Researcher: Which surface of the target does the binder cover?

Modeller: The target is a bacterial Mop domain-containing protein, possibly just one domain of it. The antibody Fv lies across exposed strands, neighbouring loops and the edge of a helix. All structures and effects on binding here come from prediction, not from laboratory measurement.

Researcher: The target sequence is: MAAFVGTETIVPGRVQEVADGLAAVKVGERLIEAGGEVAAGDGVLVCIRPEDVTLGPPGDGGPTSARNRLPATVTRITPAGPWVRVELDAGFPLVALITKQSLEELSLAPGSAAVATLKATAVHLIRRQVTGDR

The starting binder, with heavy chain (HC) and light chain (LC) each numbered sequentially, is: VH: QVQLVQSGAEVKKPGASVKVSCKASGYTSDYNTTHWVRQAPGQGLEWMGNIYHSSGLTNYAEKFKNRVTMTRDTSISTAYMELSRLRSDDTAVYYCARTYGGSPKLYWGQGTLVTVSS VL: DIVMTQSPLSLPVTPGEPASISCRSSQNLEDIFEIWYFEWYLQKPGQSPQLLIYKDSNRDSGVPDRFSGSGSGTDFTLKISRVEAEDVGVYYCFQRGHDTSTFGQGTKVEIK

Structure prediction before any mutation:
Amino acid sequence: MAAFVGTETIVPGRVQEVADGLAAVKVGERLIEAGGEVAAGDGVLVCIRPEDVTLGPPGDGGPTSARNRLPATVTRITPAGPWVRVELDAGFPLVALITKQSLEELSLAPGSAAVATLKATAVHLIRRQVTGDR
Amino acid sequence: QVQLVQSGAEVKKPGASVKVSCKASGYTSDYNTTHWVRQAPGQGLEWMGNIYHSSGLTNYAEKFKNRVTMTRDTSISTAYMELSRLRSDDTAVYYCARTYGGSPKLYWGQGTLVTVSS
Amino acid sequence: DIVMTQSPLSLPVTPGEPASISCRSSQNLEDIFEIWYFEWYLQKPGQSPQLLIYKDSNRDSGVPDRFSGSGSGTDFTLKISRVEAEDVGVYYCFQRGHDTSTFGQGTKVEIK
């Protein structure tokens, strides 16, 4: 049985605006679109599963239904059973899970640029309590 | 066509610090990585560390990790390396080597001579 | 940190002769990942290092085809099929790891 990756992307963010059921959430210097019952000004945890992150080559891709397109740099590559776990600097730490074939096709190495894409429906928000950081 | 320009030569006394800069000409990407490498007179190349520009994540060679700090300012396309508690054996040319265009290929600056003498 | 060991450290050559430089890593790079970035650099007198070979066997743009790289695991080799006068300088192997990276000690190639 392949080892399940024990680390998901879980990073703090702040909801900047909500329109048409989508929240724009600031994470570091990036904006990430997510669905959820949140309001502007809310502190949240932004949760992204590694298997929901698609990696592609740098540059402009064609149109997709994925709302989030994050330029990133590969920082670490490790085996994860039949998969490869790719850590990225997307302005915040991001993890993707890809096949070894995809790793080879994209020629990824530490320092390589990639573009991470994910749908807004794959970004999960957990509201934090307003009263303070703990 | 990337050009890297490093700050000028410096003379320092033992115990001081030095901060070397590395600016990319005509370049405005925040997913670059900068490596710092030094070369003492008559010696080989020695990797000191790197920095990922987007978040500022750093990795330092064990030899330097307690004395080196690498930073960057993405607004002016500049990376920095600061080495503290200088000793005479820190006299070296300090190079930056930087990625460009999404490729992991490194482009090298001209080098900065740092001389540490009492 | 991984140690990279080059041999020979000094290599006097006659123009037209072949040359071979080896680089051995303290860890098996295949066990870490075949995708670790392994490079060869040439530093000519008074110049910054210049890339010759990346990903162990790929020549950089503008590098003559007399240069070739090969190897895997712990053993890597740079070959120059016919040394020319412009090839003098110090050659370095370089491994780019996940966390830290390491140069070999250098091999000085000079004309006899």

The first round makes HC Ser54Arg and LC Tyr37Leu. What do the original residues do, and what happens?

Modeller: Ser54 hydrogen-bonds to target Arg30 and the Gly91 backbone, while Tyr37 rests against target Ala109. The pair ranks worse, so the starting design remains the baseline. No reliable pose emerges. Arginine might be repelled by target Arg30, but either change could be responsible.

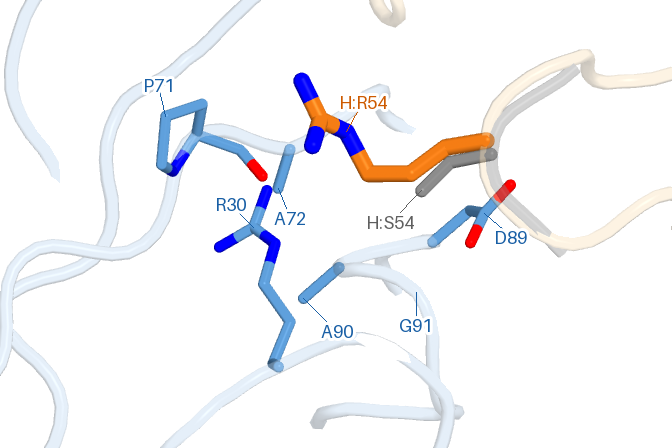
HC Ser54Arg near target Arg30 and Gly91, with the old side chain gray, the new one orange and target residues blue. Throughout, dashed lines are the polar contacts of just the one model drawn; only those that persist from model to model count as bonds in the text.

Researcher: What about HC Gly102Lys with LC Lys55Asn?

Modeller: Gly102 forms a backbone-to-backbone hydrogen bond with target Ala113, and Lys55 only grazes target Ser107. This round is predicted to diminish binding sharply and is dropped. The binder's placement becomes uncertain. Glycine lets backbones approach closely, so lysine may not fit, though its effect is not isolated.

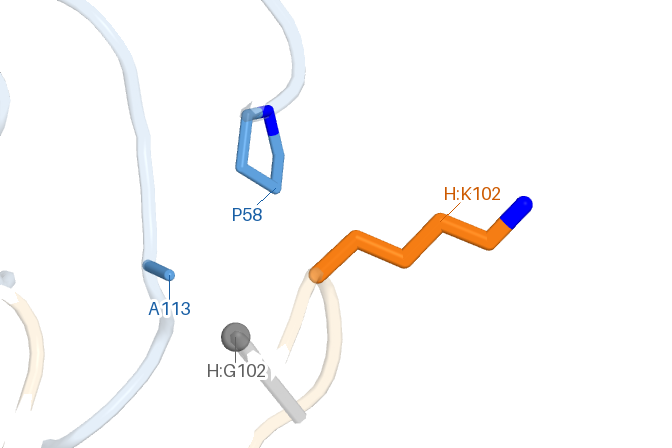
HC Gly102Lys with target Pro58 and Ala113.

Researcher: And LC Phe33Thr with LC Lys55Phe?

Modeller: Phe33 lies against target Thr78 and Pro79, and Lys55 has that faint contact with target Ser107. The modelled interaction gets much weaker, leaving the baseline as it is. Without a trustworthy pose, there are no contacts to explain why.

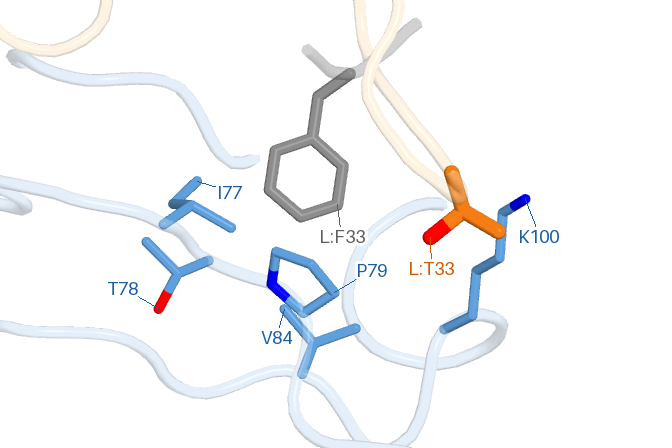
LC Phe33Thr, overlaid on the baseline pose, near target Thr78 and Pro79.

Researcher: Next come HC His53Pro and LC Asp31Ser.

Modeller: His53 brushes target Asp89, and Asp31 has no consistent target contact. This design ranks better and becomes the baseline. The new residues only skim the target, Pro53 at Thr73 and Ser31 at Pro79, but the pose shifts. HC Thr99, Gly101 and Gly102 now hydrogen-bond to target Gly111, Ala113 and Ser112 respectively, with Gly101 taking over Gly102's former partner. HC Asp30 loses its salt bridge to target Arg30. The benefit probably comes from this reseating, perhaps through altered loop shapes.

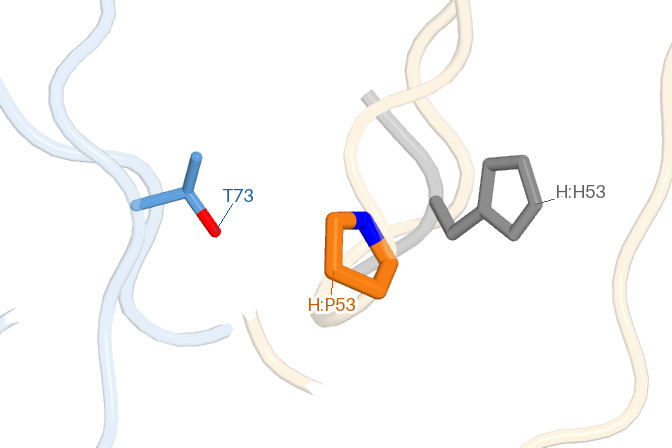
HC His53Pro beside target Thr73.

Researcher: What does HC Thr33Ser do alone?

Modeller: Thr33 packs against target Gly111, and their backbones share a hydrogen bond. The change is predicted to boost binding and is carried forward. Serine keeps the bond but gives up the packing, which HC Thr99 picks up. Removing a methyl group may let that neighbour settle closer.

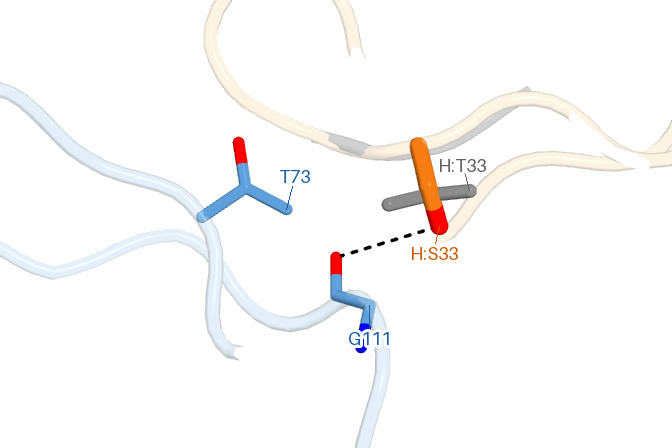
HC Thr33Ser with target Thr73 and Gly111.

Researcher: How about HC Thr99Leu and LC Phe33Leu?

Modeller: Thr99 both touches target Gly111 and hydrogen-bonds to its backbone. In the current pose, Phe33 contacts target Val84 and Lys100. The result ranks worse and is set aside. Leu99 packs against target Gly111 and Ser112, and Leu33 against target Lys100 and Leu103. However, leucine lacks threonine's hydroxyl, and the bonds from HC Gly101 and Gly102 vanish too. New backbone bonds at HC Ser54 apparently do not make up for that lost network.

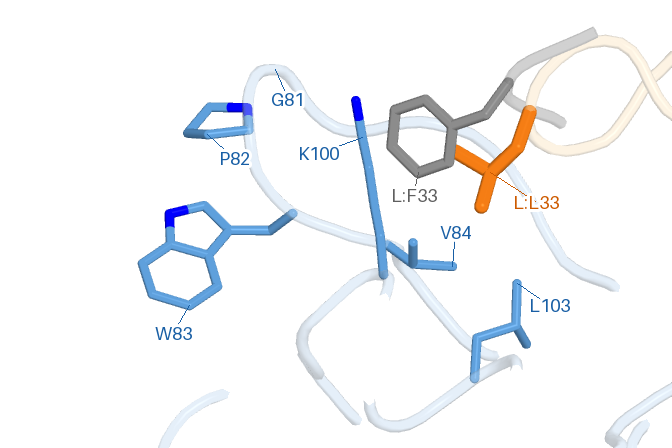
LC Phe33Leu near target Val84, Lys100 and Leu103.

Researcher: Another round pairs HC Ser33Ala with LC Phe33Gly.

Modeller: Ser33 holds the backbone bond to target Gly111, and Phe33 still meets target Val84 and Lys100. Here the modelled interaction gets weaker, so neither change stays. Ala33 keeps the bond and packs against Gly111, while HC Thr99 loses that packing. Gly33 bonds to target Thr78 through backbone, and LC Ile35 gains contacts. But LC Glu30 loses its salt bridge to target Arg76, and LC Ile32 leaves target Ile77. A more flexible LC loop may be rearranging at a net cost.

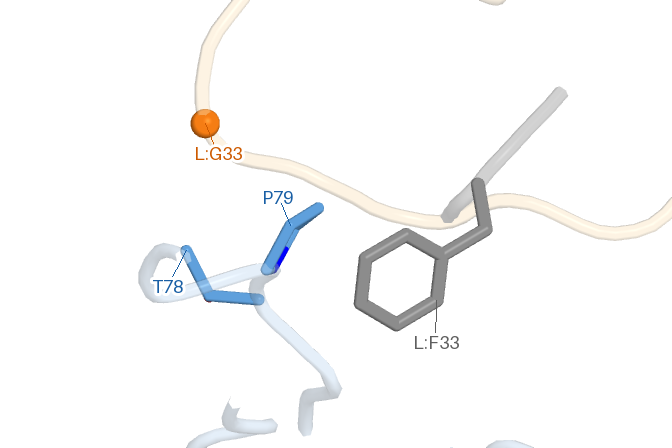
LC Phe33Gly near target Thr78 and Pro79, with the old binder overlaid on the new pose.

Researcher: What follows from HC Gly102Asp and LC Tyr37Arg?

Modeller: Gly102's backbone bonds to target Ser112. Tyr37 now sits against target Ile77, Ala109 and Pro110 and hydrogen-bonds to the Leu108 backbone. The variant ranks far worse and is discarded. Its pose is unreliable, but plausibly a charge suits neither the close backbone approach nor that largely nonpolar patch.

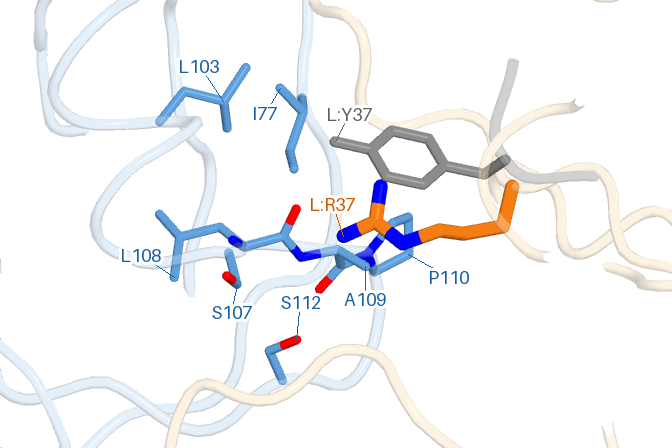
LC Tyr37Arg, overlaid on the baseline pose, near target Ile77, Leu108, Ala109 and Pro110.

Researcher: And LC Glu30Tyr by itself?

Modeller: Glu30 forms the salt bridge with target Arg76. Replacing it is predicted to diminish binding, so glutamate stays. Tyr30 packs against target Ile77 and bonds to its backbone, while LC Tyr37 loses contact with Ile77. LC His98 gains hydrogen bonds to target Arg76 and Ile77. The charge pair seems to be worth more than these replacements.

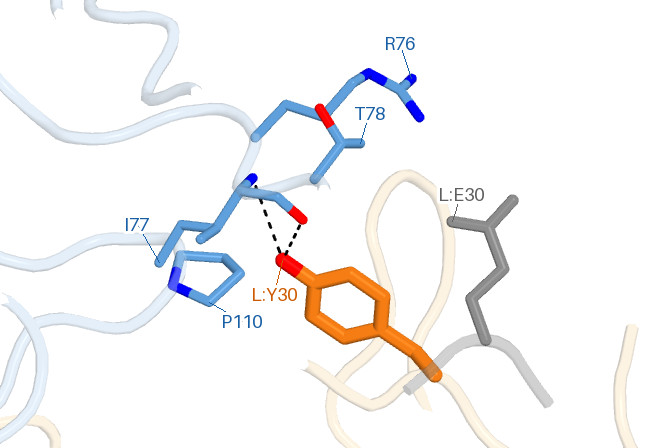
LC Glu30Tyr with target Arg76 and Ile77.

Researcher: What about HC Pro104Gly with LC Arg96Leu?

Modeller: Pro104 leans on target Ser107, and Arg96 only just reaches target Ala109 and Pro110. The modelled interaction gets stronger, making this the new baseline. Gly104 skims Ala109, while Leu96 packs against Pro110. A nonpolar side chain may suit that proline better than a charged one, and glycine may relax the HC loop, but their contributions cannot be separated.

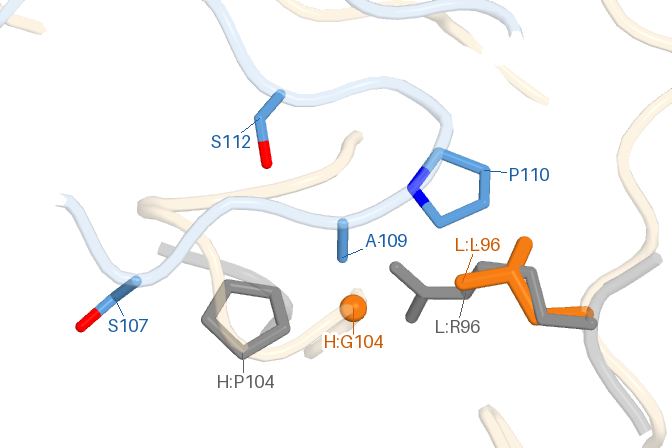
HC Pro104Gly and LC Arg96Leu near target Ser107, Ala109 and Pro110.

Researcher: Now take HC Ser103Gln and LC Ile32Leu.

Modeller: Ser103 lightly touches target Ser107 and Ala109. Ile32 nestles among target Ile77, Thr78, Pro79, Val84 and Leu103. The ranking is about level, and the baseline stands. Gln103 gains packing and hydrogen bonds with Ser107, but Leu32 no longer reaches Val84 or Leu103, and LC Asp99 loses its salt bridge to target Arg76. Gains and losses may cancel.

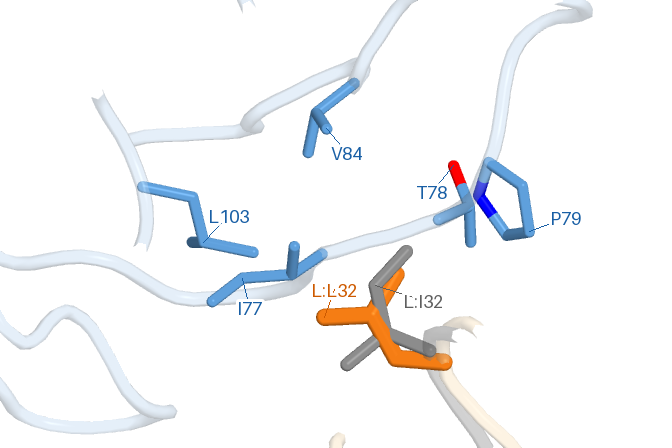
LC Ile32Leu among target Ile77, Thr78, Pro79, Val84 and Leu103.

Researcher: Does HC Tyr31Phe make a difference?

Modeller: Tyr31 packs against target Pro71, and its backbone bonds to target Thr73. Predicted binding is essentially unchanged, so tyrosine is retained. Phenylalanine preserves both contacts, suggesting the hydroxyl adds little.

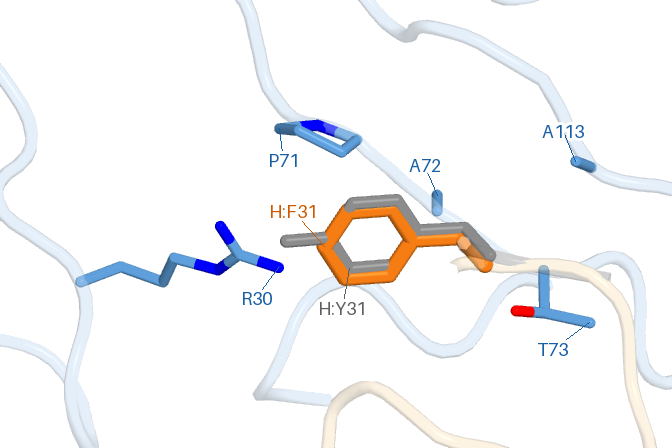
HC Tyr31Phe near target Pro71 and Thr73.

Researcher: How does HC Ser55Asn fare alongside LC Tyr37Arg?

Modeller: Ser55 bonds to target Asp89 through both backbone and side chain, and touches target Gly91. Tyr37 still covers target Ile77, Ala109 and Pro110 and bonds to Leu108. The combination is predicted to diminish binding greatly and is not kept. No dependable pose forms. Arg37 has now ranked far worse with two different partners, which casts suspicion on it without clearing Asn55.

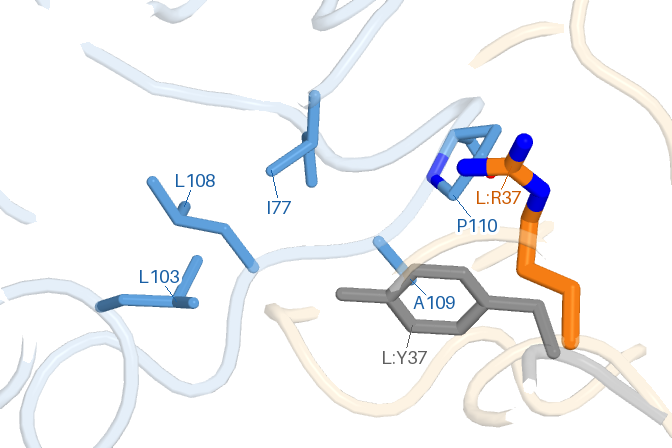
LC Tyr37Arg, overlaid on the baseline pose, near target Ile77, Leu103, Ala109 and Pro110.

Researcher: And HC Pro53Met with LC Phe33Asp?

Modeller: Pro53 grazes target Thr73, and Phe33 contacts target Val84 and Lys100. This pair ranks better and is adopted. Met53 only brushes target Asp89. Asp33 packs against Lys100, where opposite charges may help, although no salt bridge appears. HC Tyr31 gains contact with target Ala72, and HC Asn32 and Tyr52 gain hydrogen bonds to target Thr73 and Thr75. Meanwhile, HC Ser33 loses its bond to target Gly111, HC Ser54 its bond to target Arg30, and LC Leu96 its packing on target Pro110. A closer fit along the strand could explain the gain, but neither change can take sole credit.

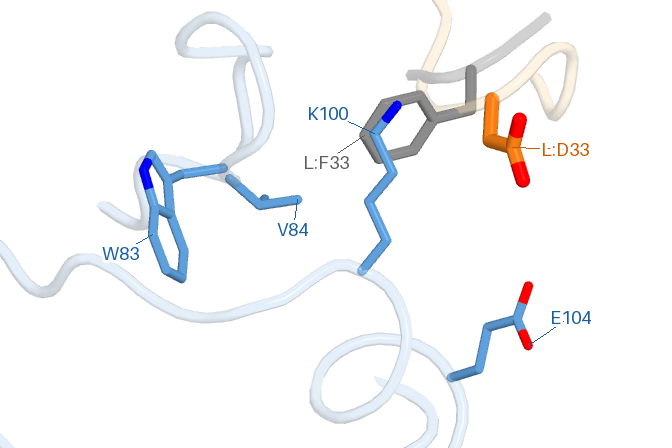
LC Phe33Asp near target Val84, Lys100 and Glu104.

Researcher: Which design is best overall?

Modeller: That last one ranks far better than the start, and its interface is confidently predicted. It carries HC Thr33Ser, His53Met and Pro104Gly, plus LC Asp31Ser, Phe33Asp and Arg96Leu.

Its sequence is: VH: QVQLVQSGAEVKKPGASVKVSCKASGYTSDYNSTHWVRQAPGQGLEWMGNIYMSSGLTNYAEKFKNRVTMTRDTSISTAYMELSRLRSDDTAVYYCARTYGGSGKLYWGQGTLVTVSS VL: DIVMTQSPLSLPVTPGEPASISCRSSQNLESIDEIWYFEWYLQKPGQSPQLLIYKDSNRDSGVPDRFSGSGSGTDFTLKISRVEAEDVGVYYCFQLGHDTSTFGQGTKVEIK

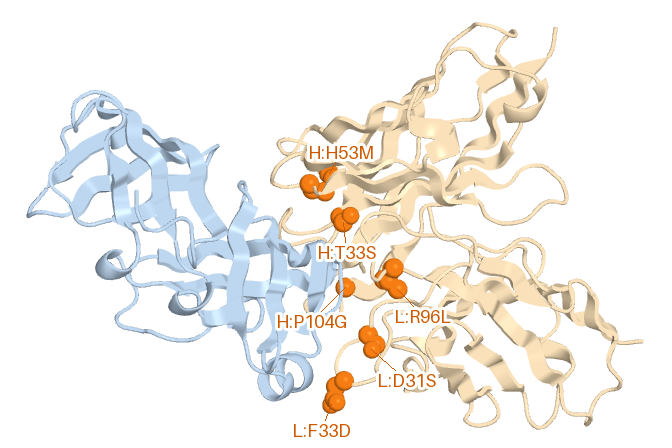
The final complex, with the target pale blue, the binder pale orange and side chains that differ from the start as orange spheres.

Researcher: So what does this target want from a binder?

Modeller: The predictions favor hydrogen bonds along its exposed edges, backed by nonpolar packing. Target Gly111 to Ala113 pairs with a hydroxyl at HC Thr99 and glycines at HC 101 and 102, with serine preferred to threonine at HC 33. Aromatic rings at HC 31 and 52 cover the strand from target Pro71 to Thr75, while HC Ser54 and Ser55 bond to target Gly91 and Asp89.

On the LC side, the predictions favor acidic Glu30 and Asp99 facing target Arg76, Ile32 in the patch around target Val84 and Leu103, and Tyr37 over target Ile77 and Leu108 to Pro110. Aspartate at LC 33 is compatible with target Lys100.

They argue against trading away the LC Glu30 salt bridge. More tentatively, since these changes always come in pairs, they also disfavor removing the HC Thr99 hydroxyl, putting a charge at HC 102, or replacing LC Tyr37 or Lys55.